The binder covers a patch where a helical stretch of the target, rich in aromatic and aliphatic side chains, lies beside strands and loops that carry tryptophans and arginines. The target is a polyketide cyclase from Actinomycetes, possibly just one domain of it, and the binder is a 70-residue miniprotein with three helices. Every structure and binding outcome here is computed, and none has been measured.

Target sequence: MKAPSASARTAIAAPATDVYALVSDLTALSGFAEEFHRGSWLDGAERARVGARFRGHNRRGWRRWSTTVTVTDADPGKCFAFDVDLRGVPISRWRYDIVTTGAAGCLVEESTWDRRPAWIVPFANLVTGVRSRTERNRRNIEASLRQLKHTAERTGDRGTPTA

Starting binder sequence: NEEERRRQMKEFFREFLRQMMREGGEFARQQVEATIRELREEGFDVAAEVLAEALEEEEEELEEEEEEEQ

Predicted structure:
Amino acid sequence: MKAPSASARTAIAAPATDVYALVSDLTALSGFAEEFHRGSWLDGAERARVGARFRGHNRRGWRRWSTTVTVTDADPGKCFAFDVDLRGVPISRWRYDIVTTGAAGCLVEESTWDRRPAWIVPFANLVTGVRSRTERNRRNIEASLRQLKHTAERTGDRGTPTA
Amino acid sequence: NEEERRRQMKEFFREFLRQMMREGGEFARQQVEATIRELREEGFDVAAEVLAEALEEEEEELEEEEEEEQ
């Protein structure tokens, strides 16, 4: 029900299921997040399933911090979403919505929500070295979608079934 | 209760301060002090007090570690 604090969309000339496979592979997301360094699934999880948790390790200059990602939605080819927490404190929610379009393509929307209690905001900004702004989040989402589109369309070109 | 919540907040702050003070030195300390001021300006006096206490305790801990190296 709440509106996202930032969102953007792009058309991708690749199947929705291919795009879903890319966004749901959290271990490979280093190319989509500026500060993300690496991560791993927790508690025996091996892939994105609802309730699965993932630990992300981030850095920006001398700053280092870890986040816990909890998958909340995992509907192949349609939706992938997760919550991000910092040592148990809610930080953000991220969601990808994917809608197949007529010609072997899809429309992808990436959205984020701010989950932070107000008192933590100045400290969270200190830890990450980035002040949270709608414009900065929007620019990051747009860059992420552009890279996703590039990757998905390159892979799709090699695997196009009409050959 | 209030005392327990305050203690949990302090431990949360100290976990991050430990890394920041070791890696960022005087620059990190100045940024933490600026953050304490920002919290006060925004009306989060308890968070500001707890963060200030956490900073002092981490500085003491770092000084103790330096003494042990000698």
């Amino acid at each position: 029900m709440k509106a996202p604090s930032a969102s953007a969309r792009t058309a991708i000339a690749a199947p929705a299921t291919d795009v879903y496979a890319l966004v749901s592979d959290l271990t490979a997301l280093s190319g989509f997040a500026e500060e993300f360094h690496r991560g791993s699934w927790l508690d025996g999880a091996e892939r994105a399933r609802v309730g699965a948790r993932f630990r992300g390790h981030n850095r920006r200059g001398w700053r280092r911090w870890s986040t816990t990602v909890t998958v909340t939605d995992a509907d192949p080819g349609k939706c992938f979403a997760f919550d991000v927490d910092l040592r148990g404190v809610p930080i953000s929610r991220w969601r990808y919505d994917i809608v197949t379009t007529g010609a072997a393509g899809c429309l992808v929307e990436e959205s984020t929500w701010d989950r932070r209690p107000a008192w933590i905001v100045p400290f969270a900004n200190l830890v990450t070295g980035v002040r949270s702004r709608t414009e900065r989040n929007r620019r990051n989402i747009e860059a992420s979608l552009r890279q996703l589109k590039h990757t998905a369309e390159r892979t799709g070109d090699r695997g196009t079934p009409t050959a | 209760n209030e005392e327990e919540r305050r203690r949990q907040m302090k431990e949360f702050f100290r976990e991050f301060l430990r890394q920041m003070m070791r890696e960022g030195g005087e620059f990190a300390r100045q940024q933490v002090e600026a953050t304490i001021r920002e919290l006060r300006e925004e009306g989060f006096d308890v968070a500001a007090e707890v963060l200030a206490e956490a900073l002092e305790e981490e500085e003491e801990e770092l000084e103790e570690e330096e003494e042990e190296e000698q």

In the starting model, the binder's first helix runs past target Trp119, Phe123, Arg87 and Trp62. Its second helix meets Trp62, Leu126 and Pro122, while the following loop and third helix reach Ala118, Trp119 and Phe123. Each variant is made from the running best and compared with it, beginning with this design.

Glu15Phe, in the first helix, is a predicted loss. The binder's Glu15 forms a salt bridge with target Arg87, whereas phenylalanine lies against Arg87 and Trp65 with no charge to offer. Binder Thr35 and Leu39 gain contacts, but Phe12 and Phe16 lose Arg87, and Gln19 loses its hydrogen bond to the backbone of target Trp62. The bulky ring may be disturbing how its neighbors sit.

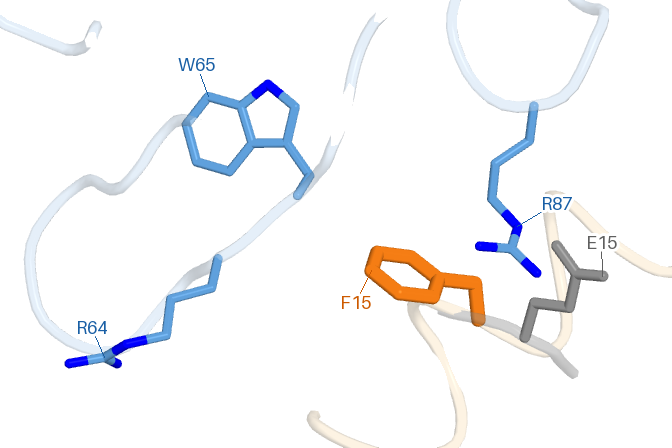
Glu15Phe near Arg64, Trp65 and Arg87, with the old side chain in gray, the new one in orange and target residues in blue. These views use one predicted model apiece and draw its polar contacts as dashes; the text counts only contacts that most of the models share.

Gln31His, in the second helix, makes a poorer predicted binder. Glutamine only grazes target Leu126, and histidine rests against it properly, but the hydrogen bond from binder Gln19 to the Trp62 backbone again disappears. The new packing may not repay that cost.

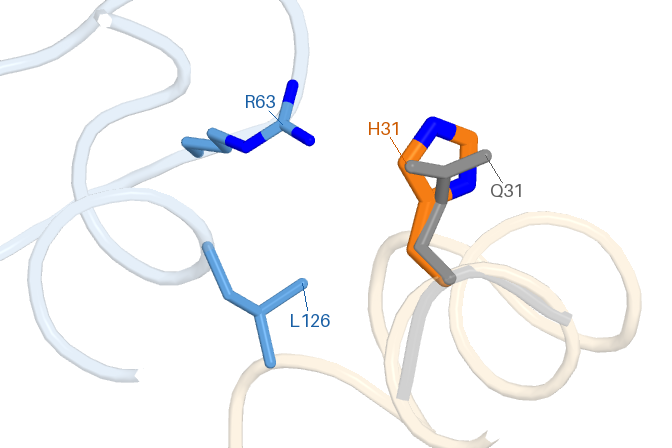
Gln31His beside target Arg63 and Leu126.

Met9Leu is predicted to improve binding. Both side chains lie against target Trp119 from the first helix, so the contacts alone do not explain the difference. Leucine favors helices and has fewer rotatable bonds than methionine, so it may cover the indole ring with less loss of freedom. This variant becomes the running best.

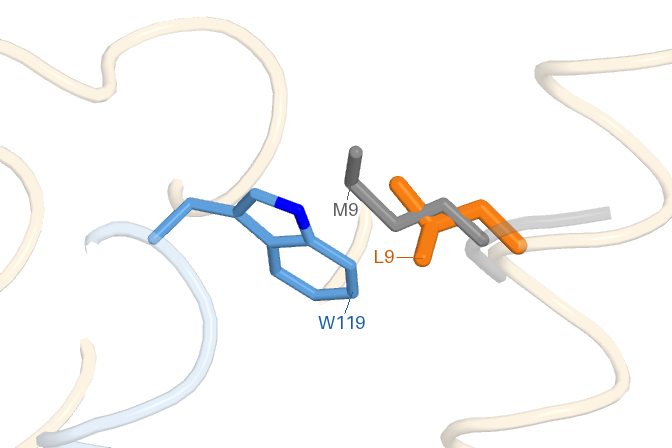
Met9Leu next to target Trp119.

With Gln19Trp, the predicted loss is large. Tryptophan keeps the contact with target Arg64 but gives up glutamine's hydrogen bond to the Trp62 backbone, and binder Met20 comes away from target Phe123. A slender amide can reach an exposed backbone group at a suitable angle, which a rigid indole apparently cannot do here.

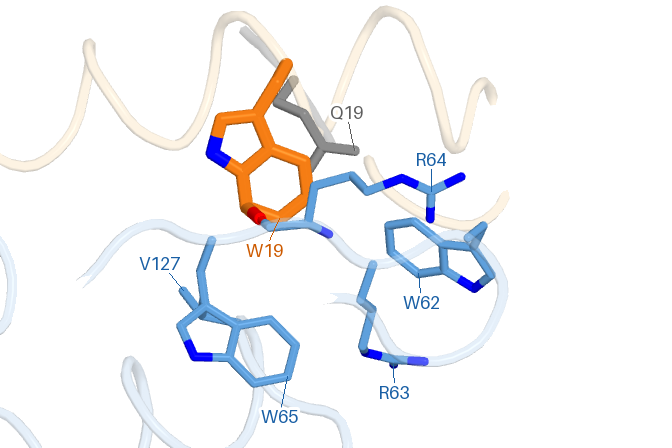
Gln19Trp among target Trp62, Arg63, Arg64, Trp65 and Val127.

Glu23Leu is predicted to destabilize the complex. Late in the first helix, the glutamate rests on target Trp62. Leucine meets Arg64 instead, and binder Met20 loses Phe123. With arginines close by, removing a negative charge is a plausible part of the penalty.

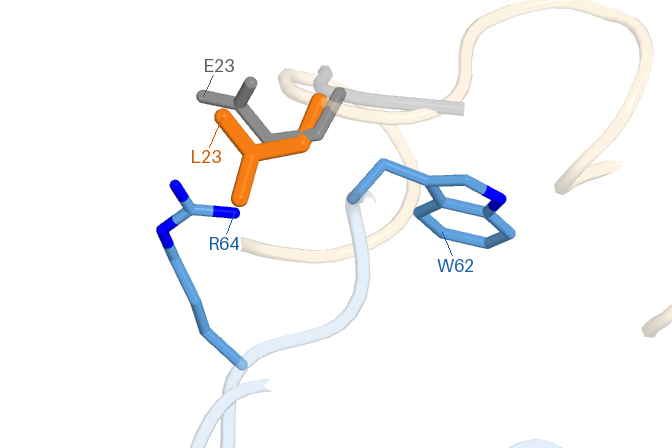
Gly24's neighbor changes in Glu23Leu, shown with target Trp62 and Arg64.

Gly24Asp is a far poorer predicted binder. The glycine, at the end of the first helix, just brushes target Trp62, and aspartate finds no lasting partner. Although binder Phe16 picks up Trp65, Met20 loses Phe123 and Val127, and Ala28 loses Trp62. Glycine probably permits a tight turn or a close approach that aspartate disrupts, so a residue with almost no contact can still matter greatly.

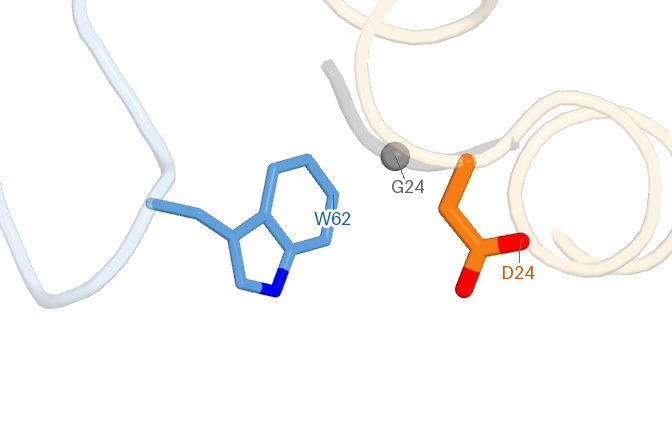
Gly24Asp beside target Trp62.

Phe12Glu is predicted to impair binding severely. The phenylalanine nestles among target Leu86, Val89, Ile120, Phe123 and Arg87, and with glutamate in its place the binder can no longer be positioned reliably. Burying a carboxylate in such a nonpolar hollow would strip it of water with little in return, even with an arginine at the rim.

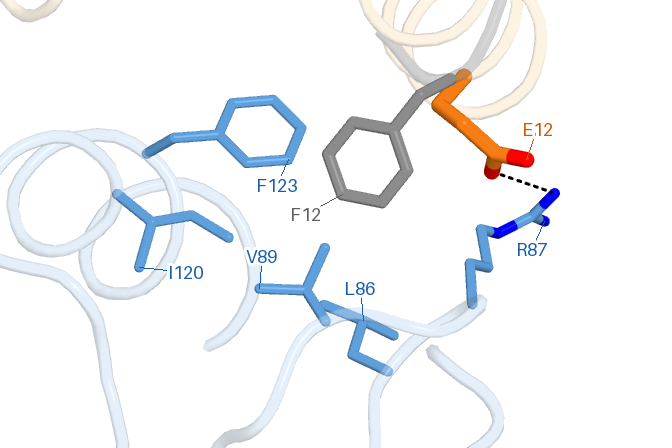
Phe12Glu amid target Leu86, Arg87, Val89, Ile120 and Phe123.

Glu23Gln gives a predicted loss. Glutamine has nearly the shape of glutamate, yet it makes only glancing contact with target Trp62 and Arg64, where glutamate lies against Trp62. Since both a nonpolar and a polar neutral replacement fare worse, the charge at binder position 23 seems to matter.

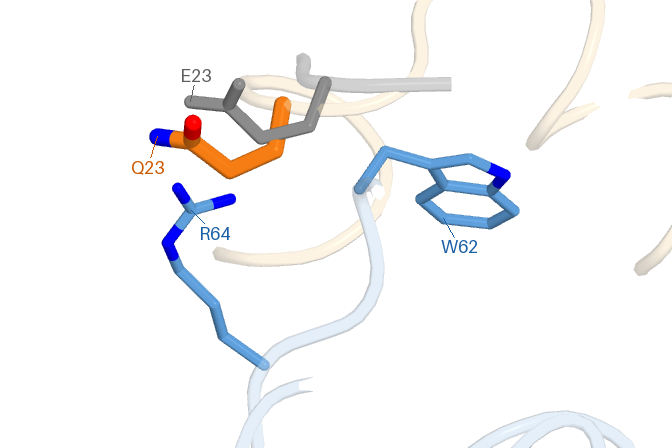
Glu23Gln near target Trp62 and Arg64.

For Phe27Glu, early in the second helix, the result is a predicted gain. Phenylalanine leans on target Trp62, whereas glutamate hydrogen-bonds to it, and binder Glu23 gives up its own contact with that tryptophan. An indole has an NH donor as well as a nonpolar face, and a carboxylate may suit this arginine-rich edge better than another ring does. The running best now carries Met9Leu/Phe27Glu.

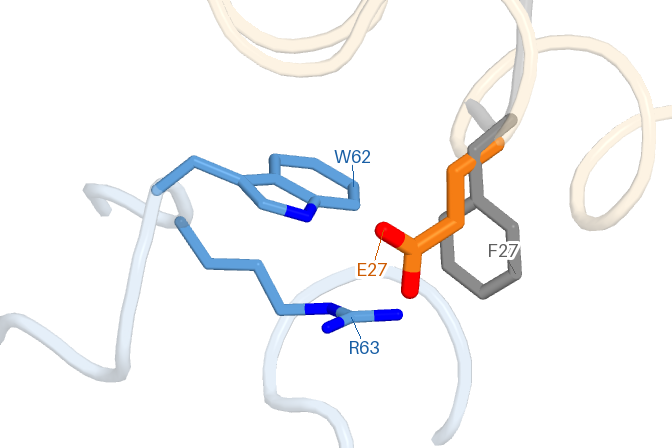
Phe27Glu alongside target Trp62 and Arg63.

Glu15Asp leaves predicted binding about the same. The shorter acid still forms the salt bridge with target Arg87, which suggests that the flexible arginine can accommodate either length. The running best keeps its glutamate.

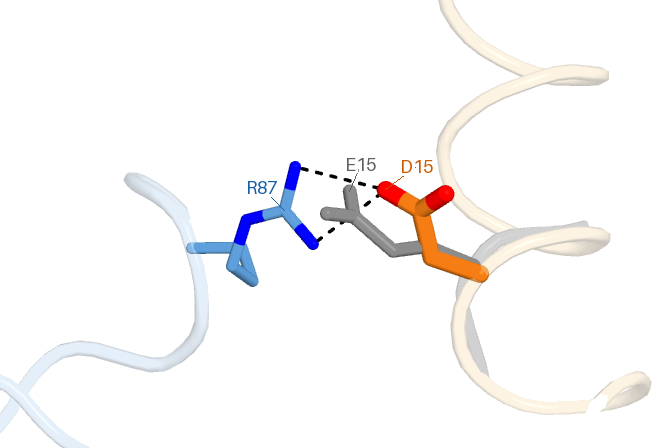
Glu15Asp with target Arg87.

Thr35Val, in the second helix, is predicted to impair binding. Swapping the hydroxyl for a methyl retains target Pro122 and Leu126 and adds Phe123, while binder Gln31 gains Leu126 and Leu39 gains Trp119. These contacts do not account for the outcome, a reminder that a more extensive interface need not be a better one.

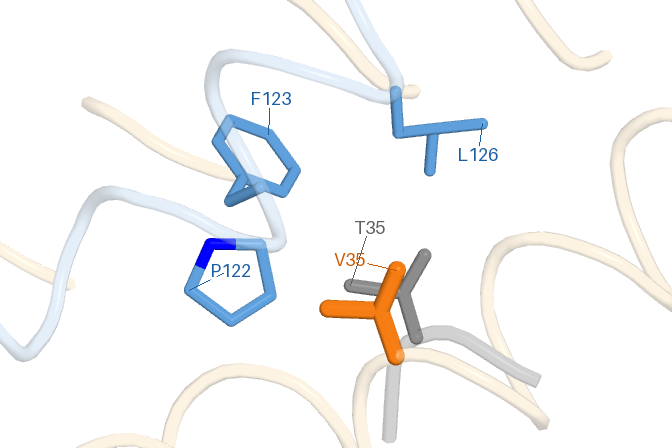
Thr35Val facing target Pro122, Phe123 and Leu126.

Glu15Pro is predicted to stabilize the complex. The salt bridge with target Arg87 gives way to simple packing against that residue, and binder Phe12 now also reaches Trp119. Proline usually strains or bends a helix, and here a small adjustment may seat Phe12 more fully. The salt bridge thus appears dispensable, so the earlier trouble with phenylalanine more likely comes from its bulk. Pro15 joins Leu9 and Glu27 in the running best.

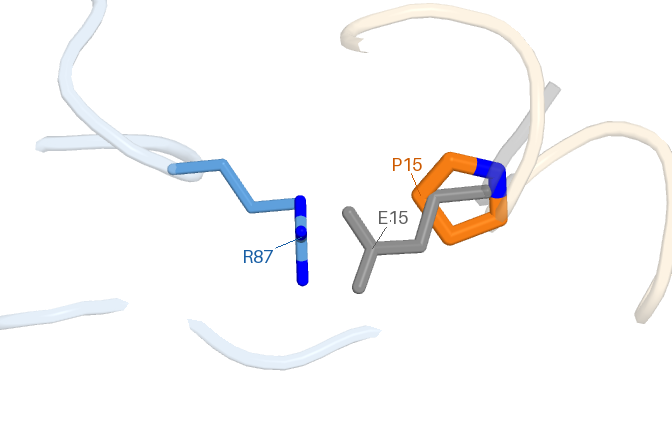
Glu15Pro next to target Arg87.

Val32Asp brings a large predicted loss. Valine sits on target Leu126 from the second helix, while aspartate scarcely reaches it. The effects spread to the first helix, where Gln19 loses its contact with target Arg63 and its hydrogen bond to the Arg64 backbone, and Met20 loses Phe123. A charge at this nonpolar spot probably unsettles both helices.

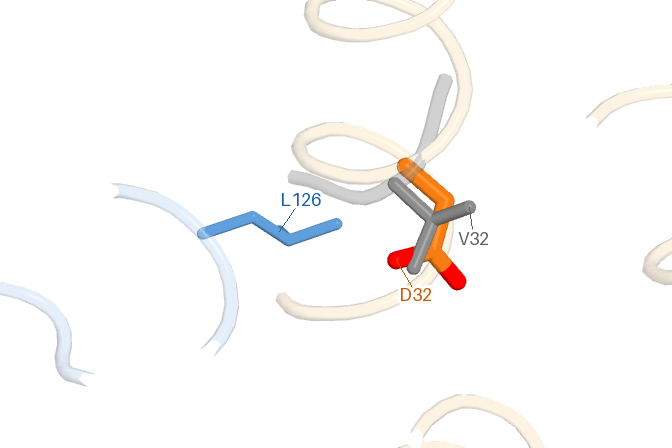
Val32Asp beside target Leu126.

Phe13Trp is predicted to destabilize the complex markedly. Phenylalanine spans target Trp119 and Phe123, but tryptophan keeps only Phe123. Binder Phe12 also loses Trp119, and Leu51 in the third helix loses Phe123. The larger ring seems to crowd a closely fitted cluster, so being aromatic is not enough.

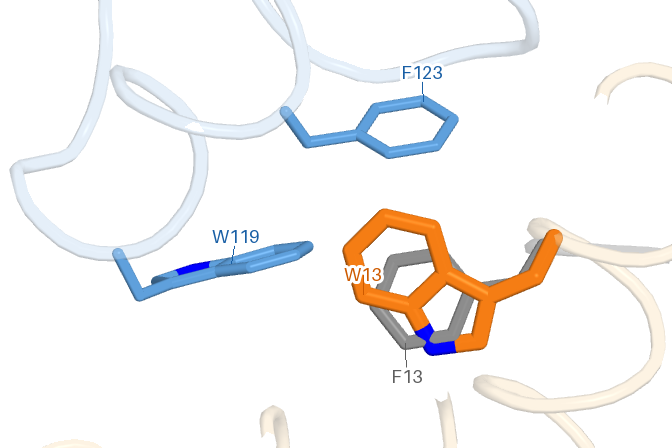
Phe13Trp near target Trp119 and Phe123.

Glu42Asp makes no appreciable difference to predicted binding. At the end of the second helix, either acid only skims target Pro122, so shortening the side chain has little to disturb. It is not carried forward.

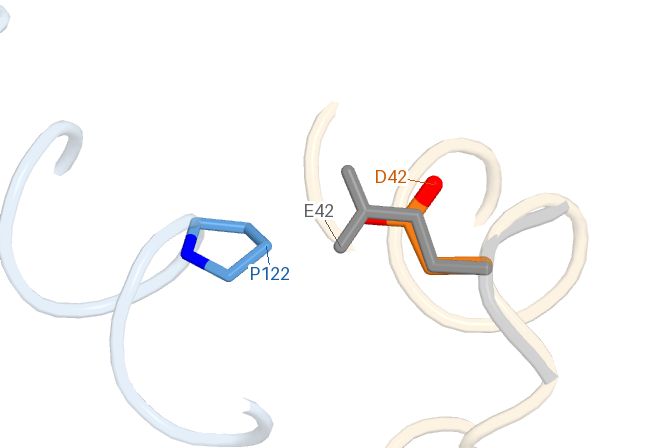
Glu42Asp near target Pro122.

Glu42Gln is likewise neutral in the prediction, and the glutamate stays. The marginal contact with target Pro122 persists without the charge. The same exchange is costly at binder position 23, which suggests that the value of an acid depends on the partners around it.

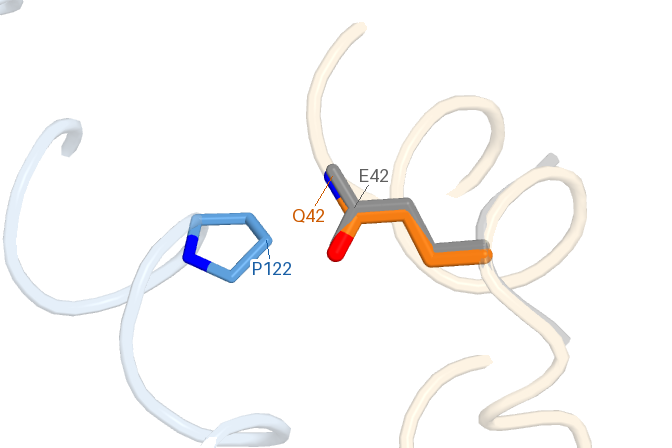
Glu42Gln near target Pro122.

With Met20Tyr, predicted binding is essentially unchanged. In the first helix, methionine touches target Trp62, Phe123 and Leu126. Tyrosine keeps Trp62, exchanges the others for Arg63 and Val127, and hydrogen-bonds to the backbones of Arg64 and Val127. Meanwhile binder Thr35 gains Phe123 and Gln19 loses Arg63. The new polar interactions may simply offset the lost nonpolar ones, and methionine is retained.

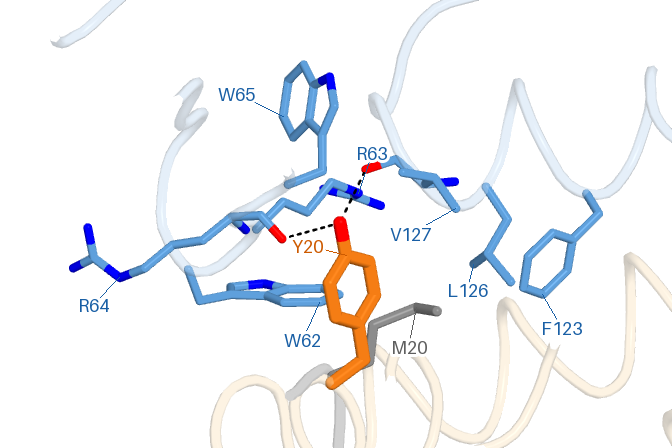
Met20Tyr among target Trp62, Arg63, Arg64, Phe123, Leu126 and Val127.

The best design overall is Met9Leu/Glu15Pro/Phe27Glu, a far better predicted binder than the starting design, with an interface that is modelled with confidence.

Final binder sequence: NEEERRRQLKEFFRPFLRQMMREGGEEARQQVEATIRELREEGFDVAAEVLAEALEEEEEELEEEEEEEQ

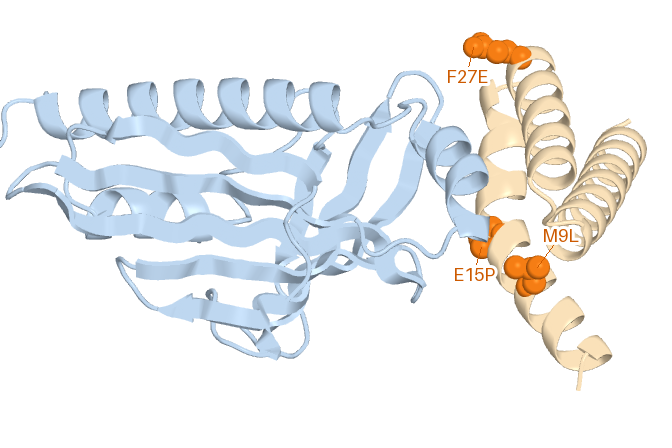
The whole final complex, with the target in pale blue, the binder in pale orange and the side chains that differ from the start as orange spheres.

The predictions favor a binder that fits the target's nonpolar surface closely. Binder Phe12 fills the hollow formed by target Leu86, Val89, Ile120 and Phe123, Phe13 bridges Trp119 and Phe123, Leu9 covers Trp119, and Val32 rests on Leu126. Position 20 accepts methionine or tyrosine. Binder Phe16, Ala28, Leu39, Phe44 and Leu51 extend this packing, and Glu38 pairs with target Arg131, although none of these is tested by substitution.

Along the edge formed by target Trp62, Arg63 and Arg64, the predictions favor well-placed polar groups. In the final model, binder Gln19 hydrogen-bonds to the target backbone, Glu23 forms a salt bridge with Arg64, Glu27 hydrogen-bonds to Trp62, and Gln31 to Arg63. Elsewhere on the binder, glycine is preferred at 24, threonine at 35 and proline at 15, while position 42 tolerates either acid or glutamine. The substitutions to avoid, by these predictions, are acids at 12, 24 or 32, larger rings at 13, 15 or 19, histidine at 31, and loss of the charge at 23.